Mutating a helical minibinder against a thioredoxin family protein

The target, a thioredoxin family protein from unclassified Pseudomonadota (possibly one domain of it): MSFSYSMPTVTLILYTRKDCHLCEDMHYQLQELQRDYRFEIDLRDVDAHPDWTSAYSDKVPLLLAGSDEICRYFLDLEALKEHVLS

The starting binder, 70 residues long: LSEKELEELIELIYAKYHKIMYEYYDKFRRKLKAAKSEEERAELKREFYKFMYEKNKLMRAEIRRLKAAN

In silico complex, binder last:
């Protein structure tokens, strides 16, 4: 038995900050959506690297697919679906 | 419209909807703190997610109509 080399699973980057309720809400919501949509979450602390802090600190929670911004602050389900459906 | 004027109008649309979303979020947070059961909290979360879904959809539609007119 072998599984084919299938479609790569999309990894979404979620930039967050500690003690951020919006960040917790978006992360939880994404985890619920993983039941229905196939994607992985690369959870990042915006304060862990100066380059991330410099670029994103005023935009968390920020959800990206590669270089494309899906949404910030509040989850945009239709925008997410555009990046994870094939 | 000029490209700059179009960008400014789009930015106003974003600001309008994000304000609506933040105001709803503040109310949602207060309701979560006052909730007395997990069932009530789960319902509040479902309503919050539905609200944000609908507002994001309206925001994108408004932006698309603006671009189509220009």
């Amino acid at each position: 038995m072998s599984f084919s080399y299938s479609m790569p699973t999309v990894t979404l980057i979620l930039y967050t900050r500690k003690d951020c309720h919006l960040c917790e809400d978006m992360h939880y919501q994404l985890q619920e959506l993983q039941r229905d949509y196939r994607f992985e979450i690369d959870l990042r602390d915006v304060d862990a690297h100066p380059d991330w802090t410099s670029a994103y600190s005023d935009k968390v929670p920020l959800l990206l697919a590669g270089s494309d911004e899906i949404c910030r602050y509040f989850l945009d389900l239709e925008a997410l679906k555009e990046h994870v459906l094939s | 419209l000029s490209e700059k004027e179009l960008e400014e109008l789009i930015e106003l649309i974003y600001a309008k909807y994000h304000k609506i979303m933040y105001e709803y979020y503040d109310k949602f947070r207060r309701k979560l703190k006052a909730a007395k059961s997990e069932e009530e909290r789960a319902e509040l979360k479902r309503e919050f997610y539905k609200f944000m879904y609908e507002k994001n959809k309206l925001m994108r539609a408004e932006i698309r109509r603006l671009k189509a007119a220009n």

The site centres on a target loop, Y73 to D76, flanked by helical residues including H21, L22, Q29 and E78. Target F74 is surrounded by M21, Y22 and Y25 from the binder's first helix and F48 and M52 from its second. The structures here are computed, and every verdict on binding is drawn from them without any measurement. Each variant is made from, and compared with, the best design so far, called the incumbent.

1. What does R29K do in the binder's first helix? Predicted binding is about the same, and the starting design stays. The arginine rests against target H21 and hydrogen-bonds to it, whereas the lysine only grazes target D25. Binder R60 gains a salt bridge to target E78, so the H21 contact may be either minor or compensated.

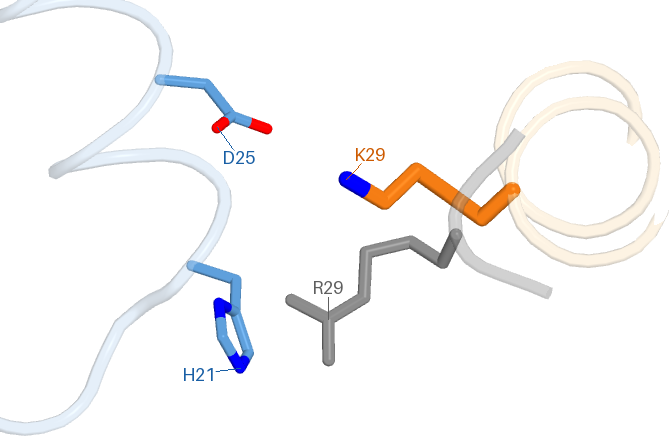
R29K beside target H21 and D25, with the old side chain gray, the new one orange and target residues blue. Dashes in these pictures mark polar contacts in a single prediction; the text follows the consensus of the predictions, so the two can differ.

2. How does E3K+Y49L fare? It is expected neither to help nor to hurt, and is not kept. Position 3, early in the first helix, has no lasting target contact with either charge. In the second helix, leucine gives up most of the tyrosine's packing against target Q29, which suggests that this contact contributes little.

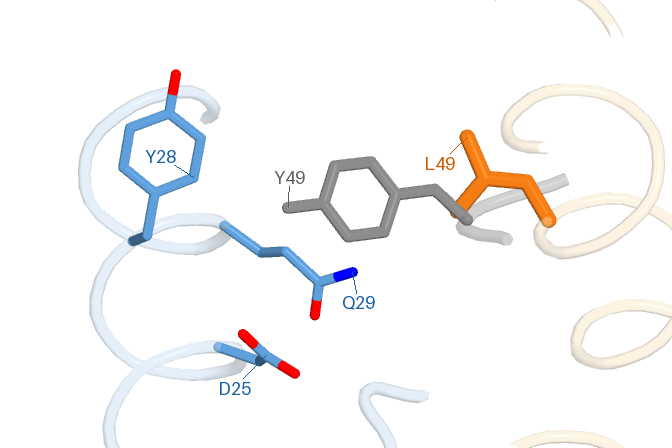
Y49L with target D25, Y28 and Q29.

3. What happens when Y53F removes a hydroxyl from the second helix? The variant is predicted to bind about as well as the incumbent, which stays. The ring still lies against target E78 but loses its hydrogen bond there and its contact with target L77. Binder F48 leaves target F74, while binder R60 gains a salt bridge to E78 that may offset the losses.

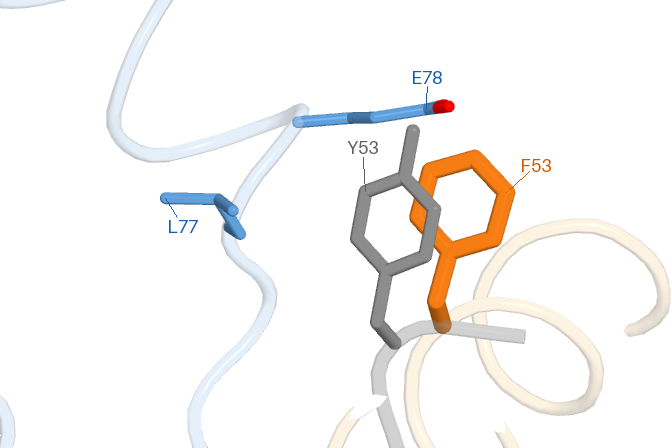
Y53F next to target L77 and E78.

4. What comes of R29G+R60E, one mutation in each helix? This is a far poorer predicted binder and is dropped. It cannot be placed reliably on the target. In the incumbent, R29 hydrogen-bonds to target H21 and R60 forms a salt bridge with target D76. Glutamate could be repelled by target D76 and E78, and glycine could loosen the helix, but their effects cannot be separated.

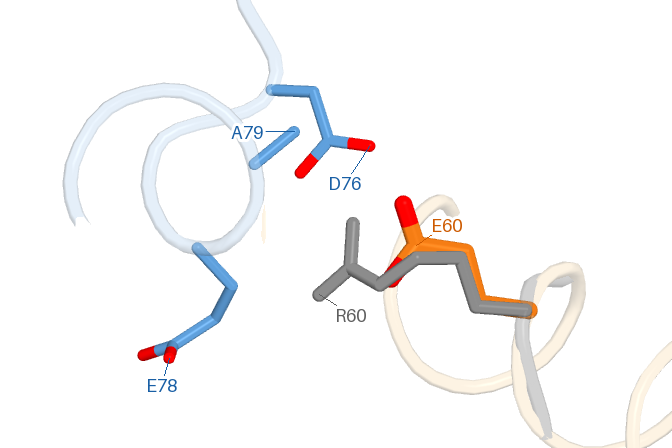
R60E, with the variant laid onto the earlier design's pose, near target D76, E78 and A79.

5. Does F48H in the second helix make a difference? Expected binding hardly changes, so F48 stays. The phenylalanine touches target F74, while the smaller, more polar histidine finds no regular partner. Position 48 seems to be a dispensable part of the cluster around that target ring.

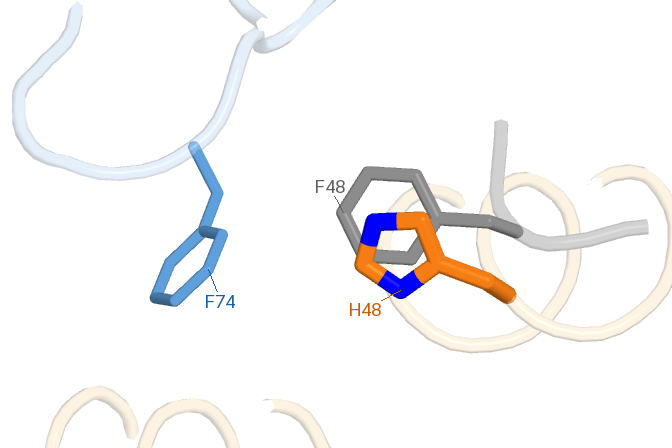
F48H and target F74.

6. How does M21I+Y49F compare? It is predicted to bind more weakly and is set aside. Isoleucine in the first helix still meets target F74, while the ring at binder position 49 trades target Q29 for L77. A branched side chain may fit F74 less well than methionine, though either mutation could be responsible.

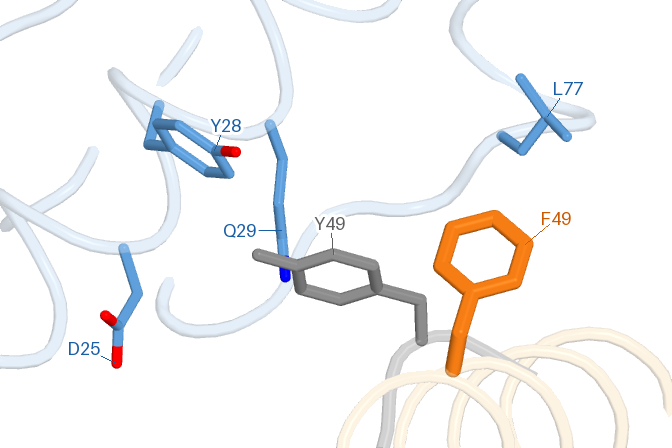
Y49F among target D25, Y28, Q29 and L77.

7. What about M21W on its own? The mutation is expected to hurt, so methionine stays. M21 sits against target F74, but with tryptophan there the model settles on no dependable binding arrangement. The large, rigid indole plausibly crowds the space around F74.

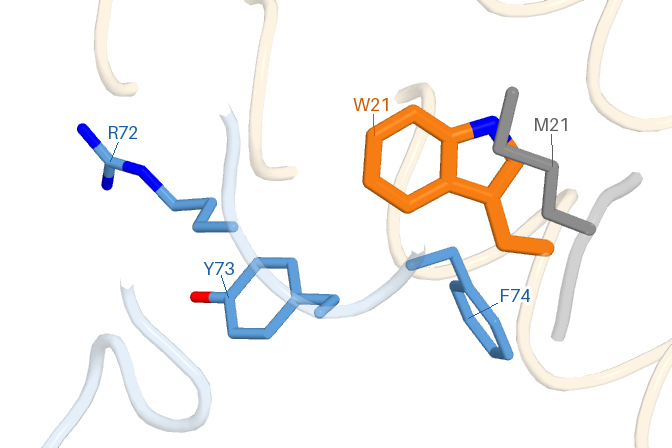
M21W with target R72, Y73 and F74.

8. What is the effect of Y25E in the first helix? The variant is expected to be a much weaker binder and is discarded. Binder Y25 covers target L22 and F74 and hydrogen-bonds to the L22 backbone and to target D25. With glutamate, the binder's placement becomes uncertain. Losing the aromatic surface and bringing a negative charge near target D25 are both likely costs.

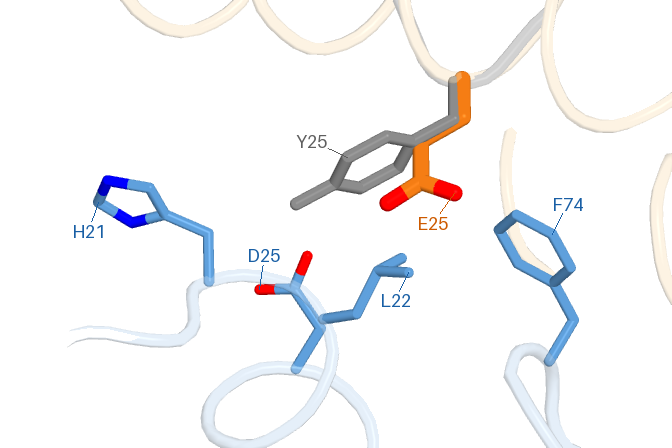
Y25E, with the variant superimposed on the earlier design's pose, beside target H21, L22, D25 and F74.

9. Where does Y49W+Y53F in the second helix lead? Predicted binding stays level, and the starting design remains the incumbent. Tryptophan keeps target Q29 and also reaches L75 and L77, while binder F53 retains only its packing against target E78. Binder R29 loses its hydrogen bond to target H21, and binder F48 its contact with target F74. Gains and losses may cancel.

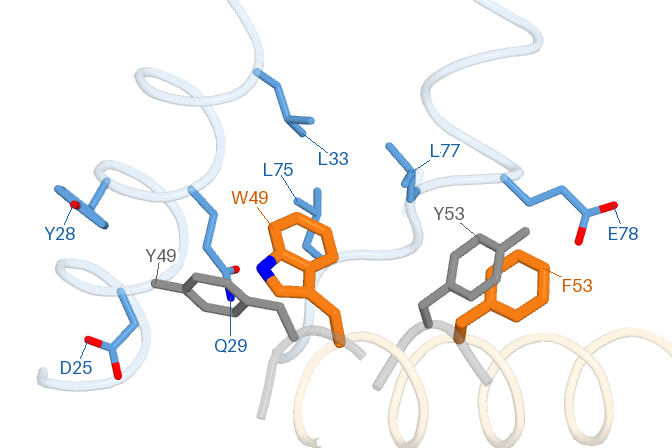
Y49W+Y53F with target residues including Q29, L75, L77 and E78.

10. What does Y14K do in the first helix? It gives a far better predicted binder, which becomes the incumbent. The tyrosine has no consistent target contact, whereas lysine forms a salt bridge with E69 on a target strand. It also lies near the positive target R72, but the new pairing, which extends the interface beyond the aromatic cluster, appears to outweigh that repulsion.

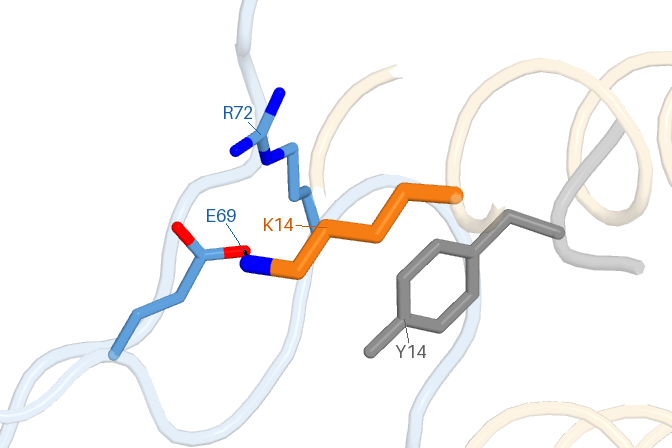
Y14K near target E69 and R72.

11. With K14 in place, how does M21I fare alone? It is predicted to bind far more weakly and is not kept. Both side chains contact target F74, so the contacts do not explain the drop. Isoleucine branches next to the backbone and favors helices less than methionine does, so it may be unable to mould itself to the ring in the same way.

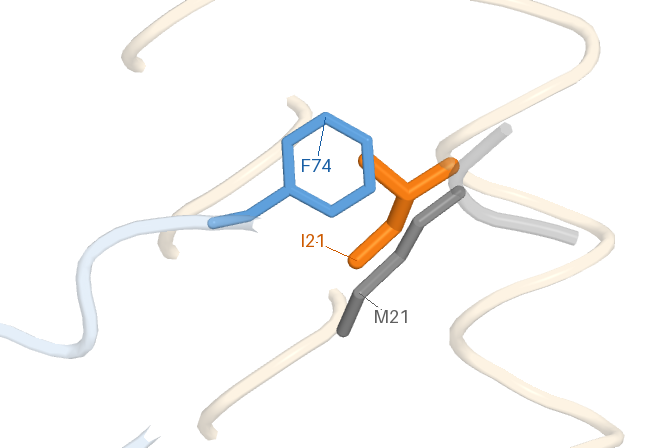
M21I beside target F74.

12. What follows from N56R+R60Q in the second helix? The pair is expected to hurt greatly, and the incumbent stays. R56 keeps the hydrogen bond to the target L75 backbone and forms a salt bridge with target D76, while Q60 loses its bridge and only brushes D76. Binder Y49 swaps packing for a hydrogen bond at target Q29, and binder Y53 and K57 gain polar links to target E78. However, binder K14 loses its salt bridge to target E69, so relocating the positive charge may disturb the wider fit.

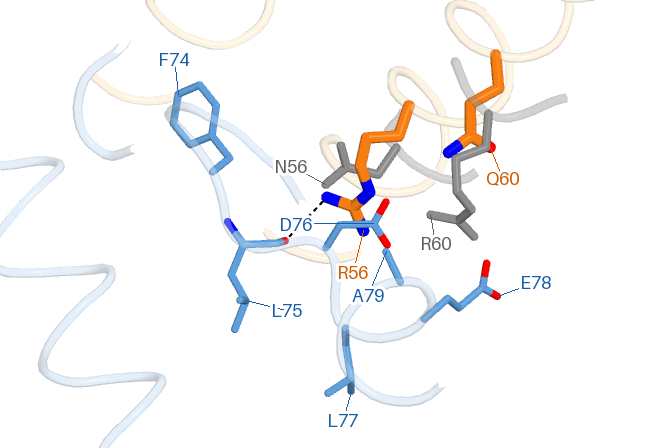
N56R+R60Q along target residues F74 to A79.

13. How does Y22F+K57R turn out? This variant is predicted to bind more tightly and takes over as incumbent. In the first helix, F22 touches target L22, Y73 and F74 just as tyrosine does. In the second, neither residue at 57 holds a target contact, but binder N56 gains a hydrogen bond to the target F74 backbone. Removing a hydroxyl may suit the largely nonpolar patch, though neither mutation can be credited alone.

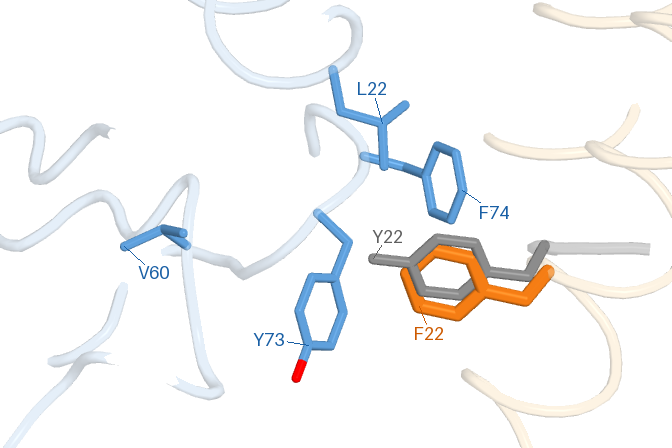
Y22F with target L22, V60, Y73 and F74.

14. What does M21I+F22Y do to the first helix's interface? The result is a much poorer predicted binder, and it is dropped. I21 still meets target F74, while Y22 keeps target L22 and F74 but loses Y73. Among other shifts, binder Y25 gains a hydrogen bond to target D25 and binder R60 a salt bridge to target E78. Variant 11 suggests that M21I could account for much of the loss.

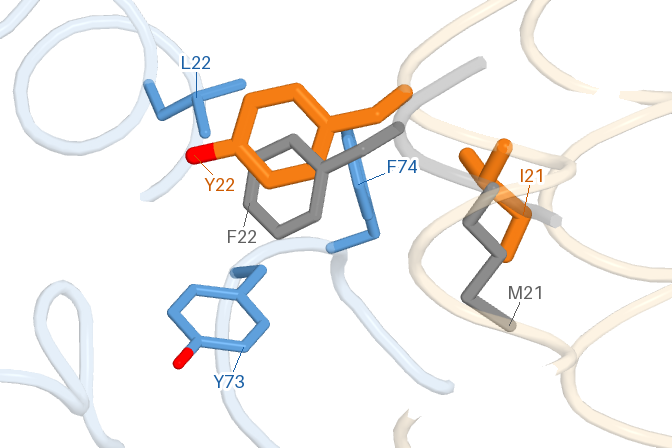
M21I+F22Y next to target L22, Y73 and F74.

15. What happens with M21K+Y53S? Far weaker binding is predicted, and neither mutation is carried forward. Lysine reaches target F74 but brings a charge into nonpolar surroundings, and serine gives up the tyrosine's contact with target E78. Either could unsettle the interface. Binder Y49 and R60 also stop packing against target Q29 and D76 respectively, and binder N56 loses its bond to the F74 backbone.

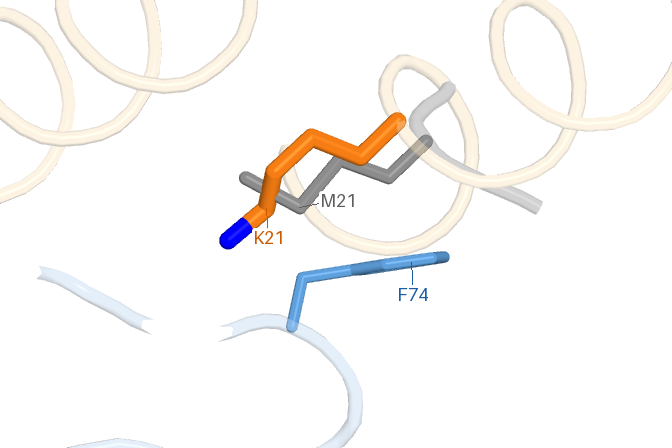
M21K and target F74.

16. How does K14R+F22Y compare? It is expected to be a weaker binder, so K14 and F22 stay. Arginine keeps the salt bridge to target E69 and remains close to target R72, and tyrosine has the same partners as phenylalanine. The contacts offer no explanation. A preference for F22 would agree with variant 13, but arginine's bulkier tip could also matter.

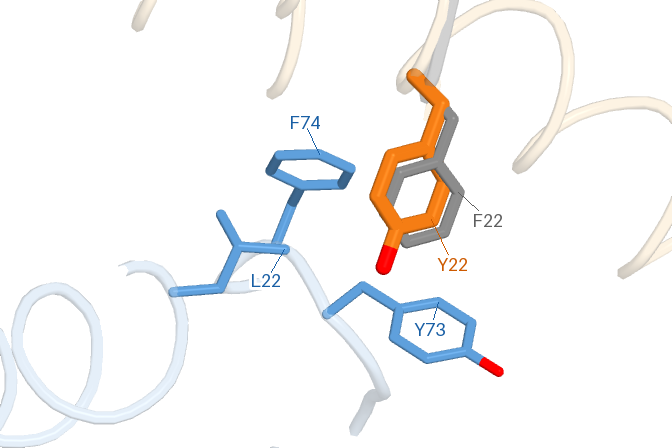
F22Y among target L22, Y73 and F74.

17. What is the effect of M21V? It is expected to hurt, and the incumbent stands. Valine still touches target F74, but binder N56 loses its hydrogen bond to that residue's backbone. A short, branched side chain may seat the target loop differently, with effects that reach the binder's other helix.

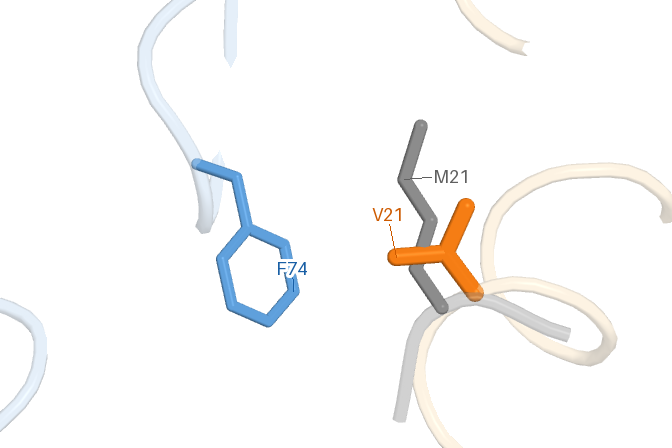
M21V near target F74.

18. What comes of M21Y+R29N in the first helix? It makes a poorer predicted binder and is not adopted. Tyrosine maintains contact with target F74, while asparagine loses the arginine's faint touch on target H21. Binder Y49 leaves target Q29, and binder N56 no longer bonds to the F74 backbone. Bulk at position 21 is a plausible cause, as with tryptophan, though R29N may contribute.

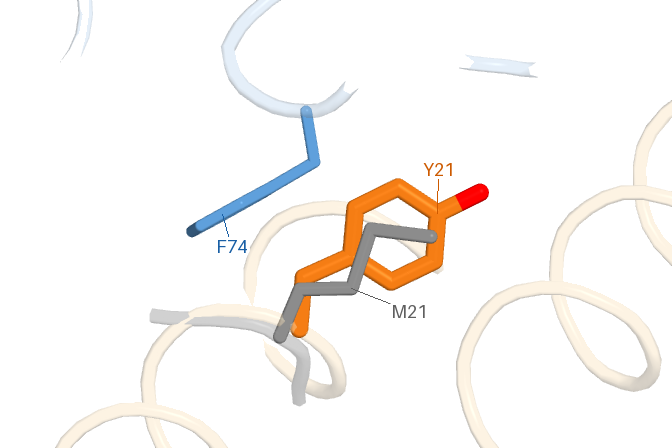
M21Y beside target F74.

The best design overall is variant 13, which carries Y14K+Y22F+K57R and is predicted to bind far more tightly than the start, with a confidently modelled interface.

Its sequence: LSEKELEELIELIKAKYHKIMFEYYDKFRRKLKAAKSEEERAELKREFYKFMYEKNRLMRAEIRRLKAAN

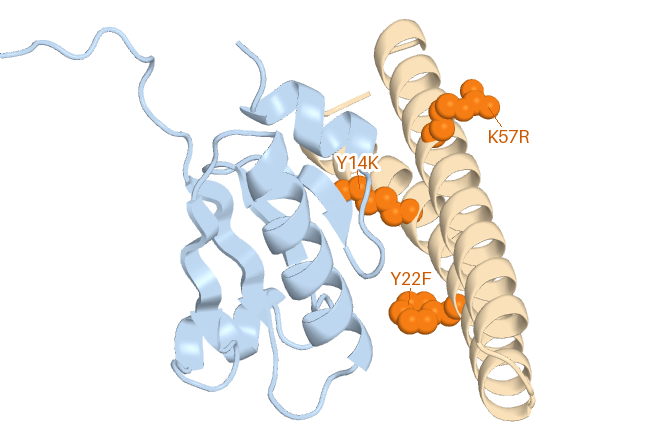
The whole final complex, with the target pale blue, the binder pale orange and the side chains that differ from the start as orange spheres.

What does this target want from a binder? The predictions favor a close nonpolar fit around target F74 and L22, supplied by binder M21, F22 and Y25, with M52 alongside. Position 21 appears to need a flexible, unbranched, uncharged side chain, since every variant that replaces methionine is a poorer predicted binder. Position 25 favors tyrosine over an acid, while the case for phenylalanine at 22 rests only on paired mutations.

Around this core, the predictions favor positive charges facing the target's acids: binder K14 at target E69, the clearest single gain, and binder R60 at target D76, with binder N56 hydrogen-bonding to the loop backbone. Binder positions 29, 48, 49 and 53 accept some substitutions without predicted benefit. The changes to avoid are branched, bulky or charged residues at 21, glutamate at 25 and, on the evidence of paired mutations, removal of the positive charge at 60.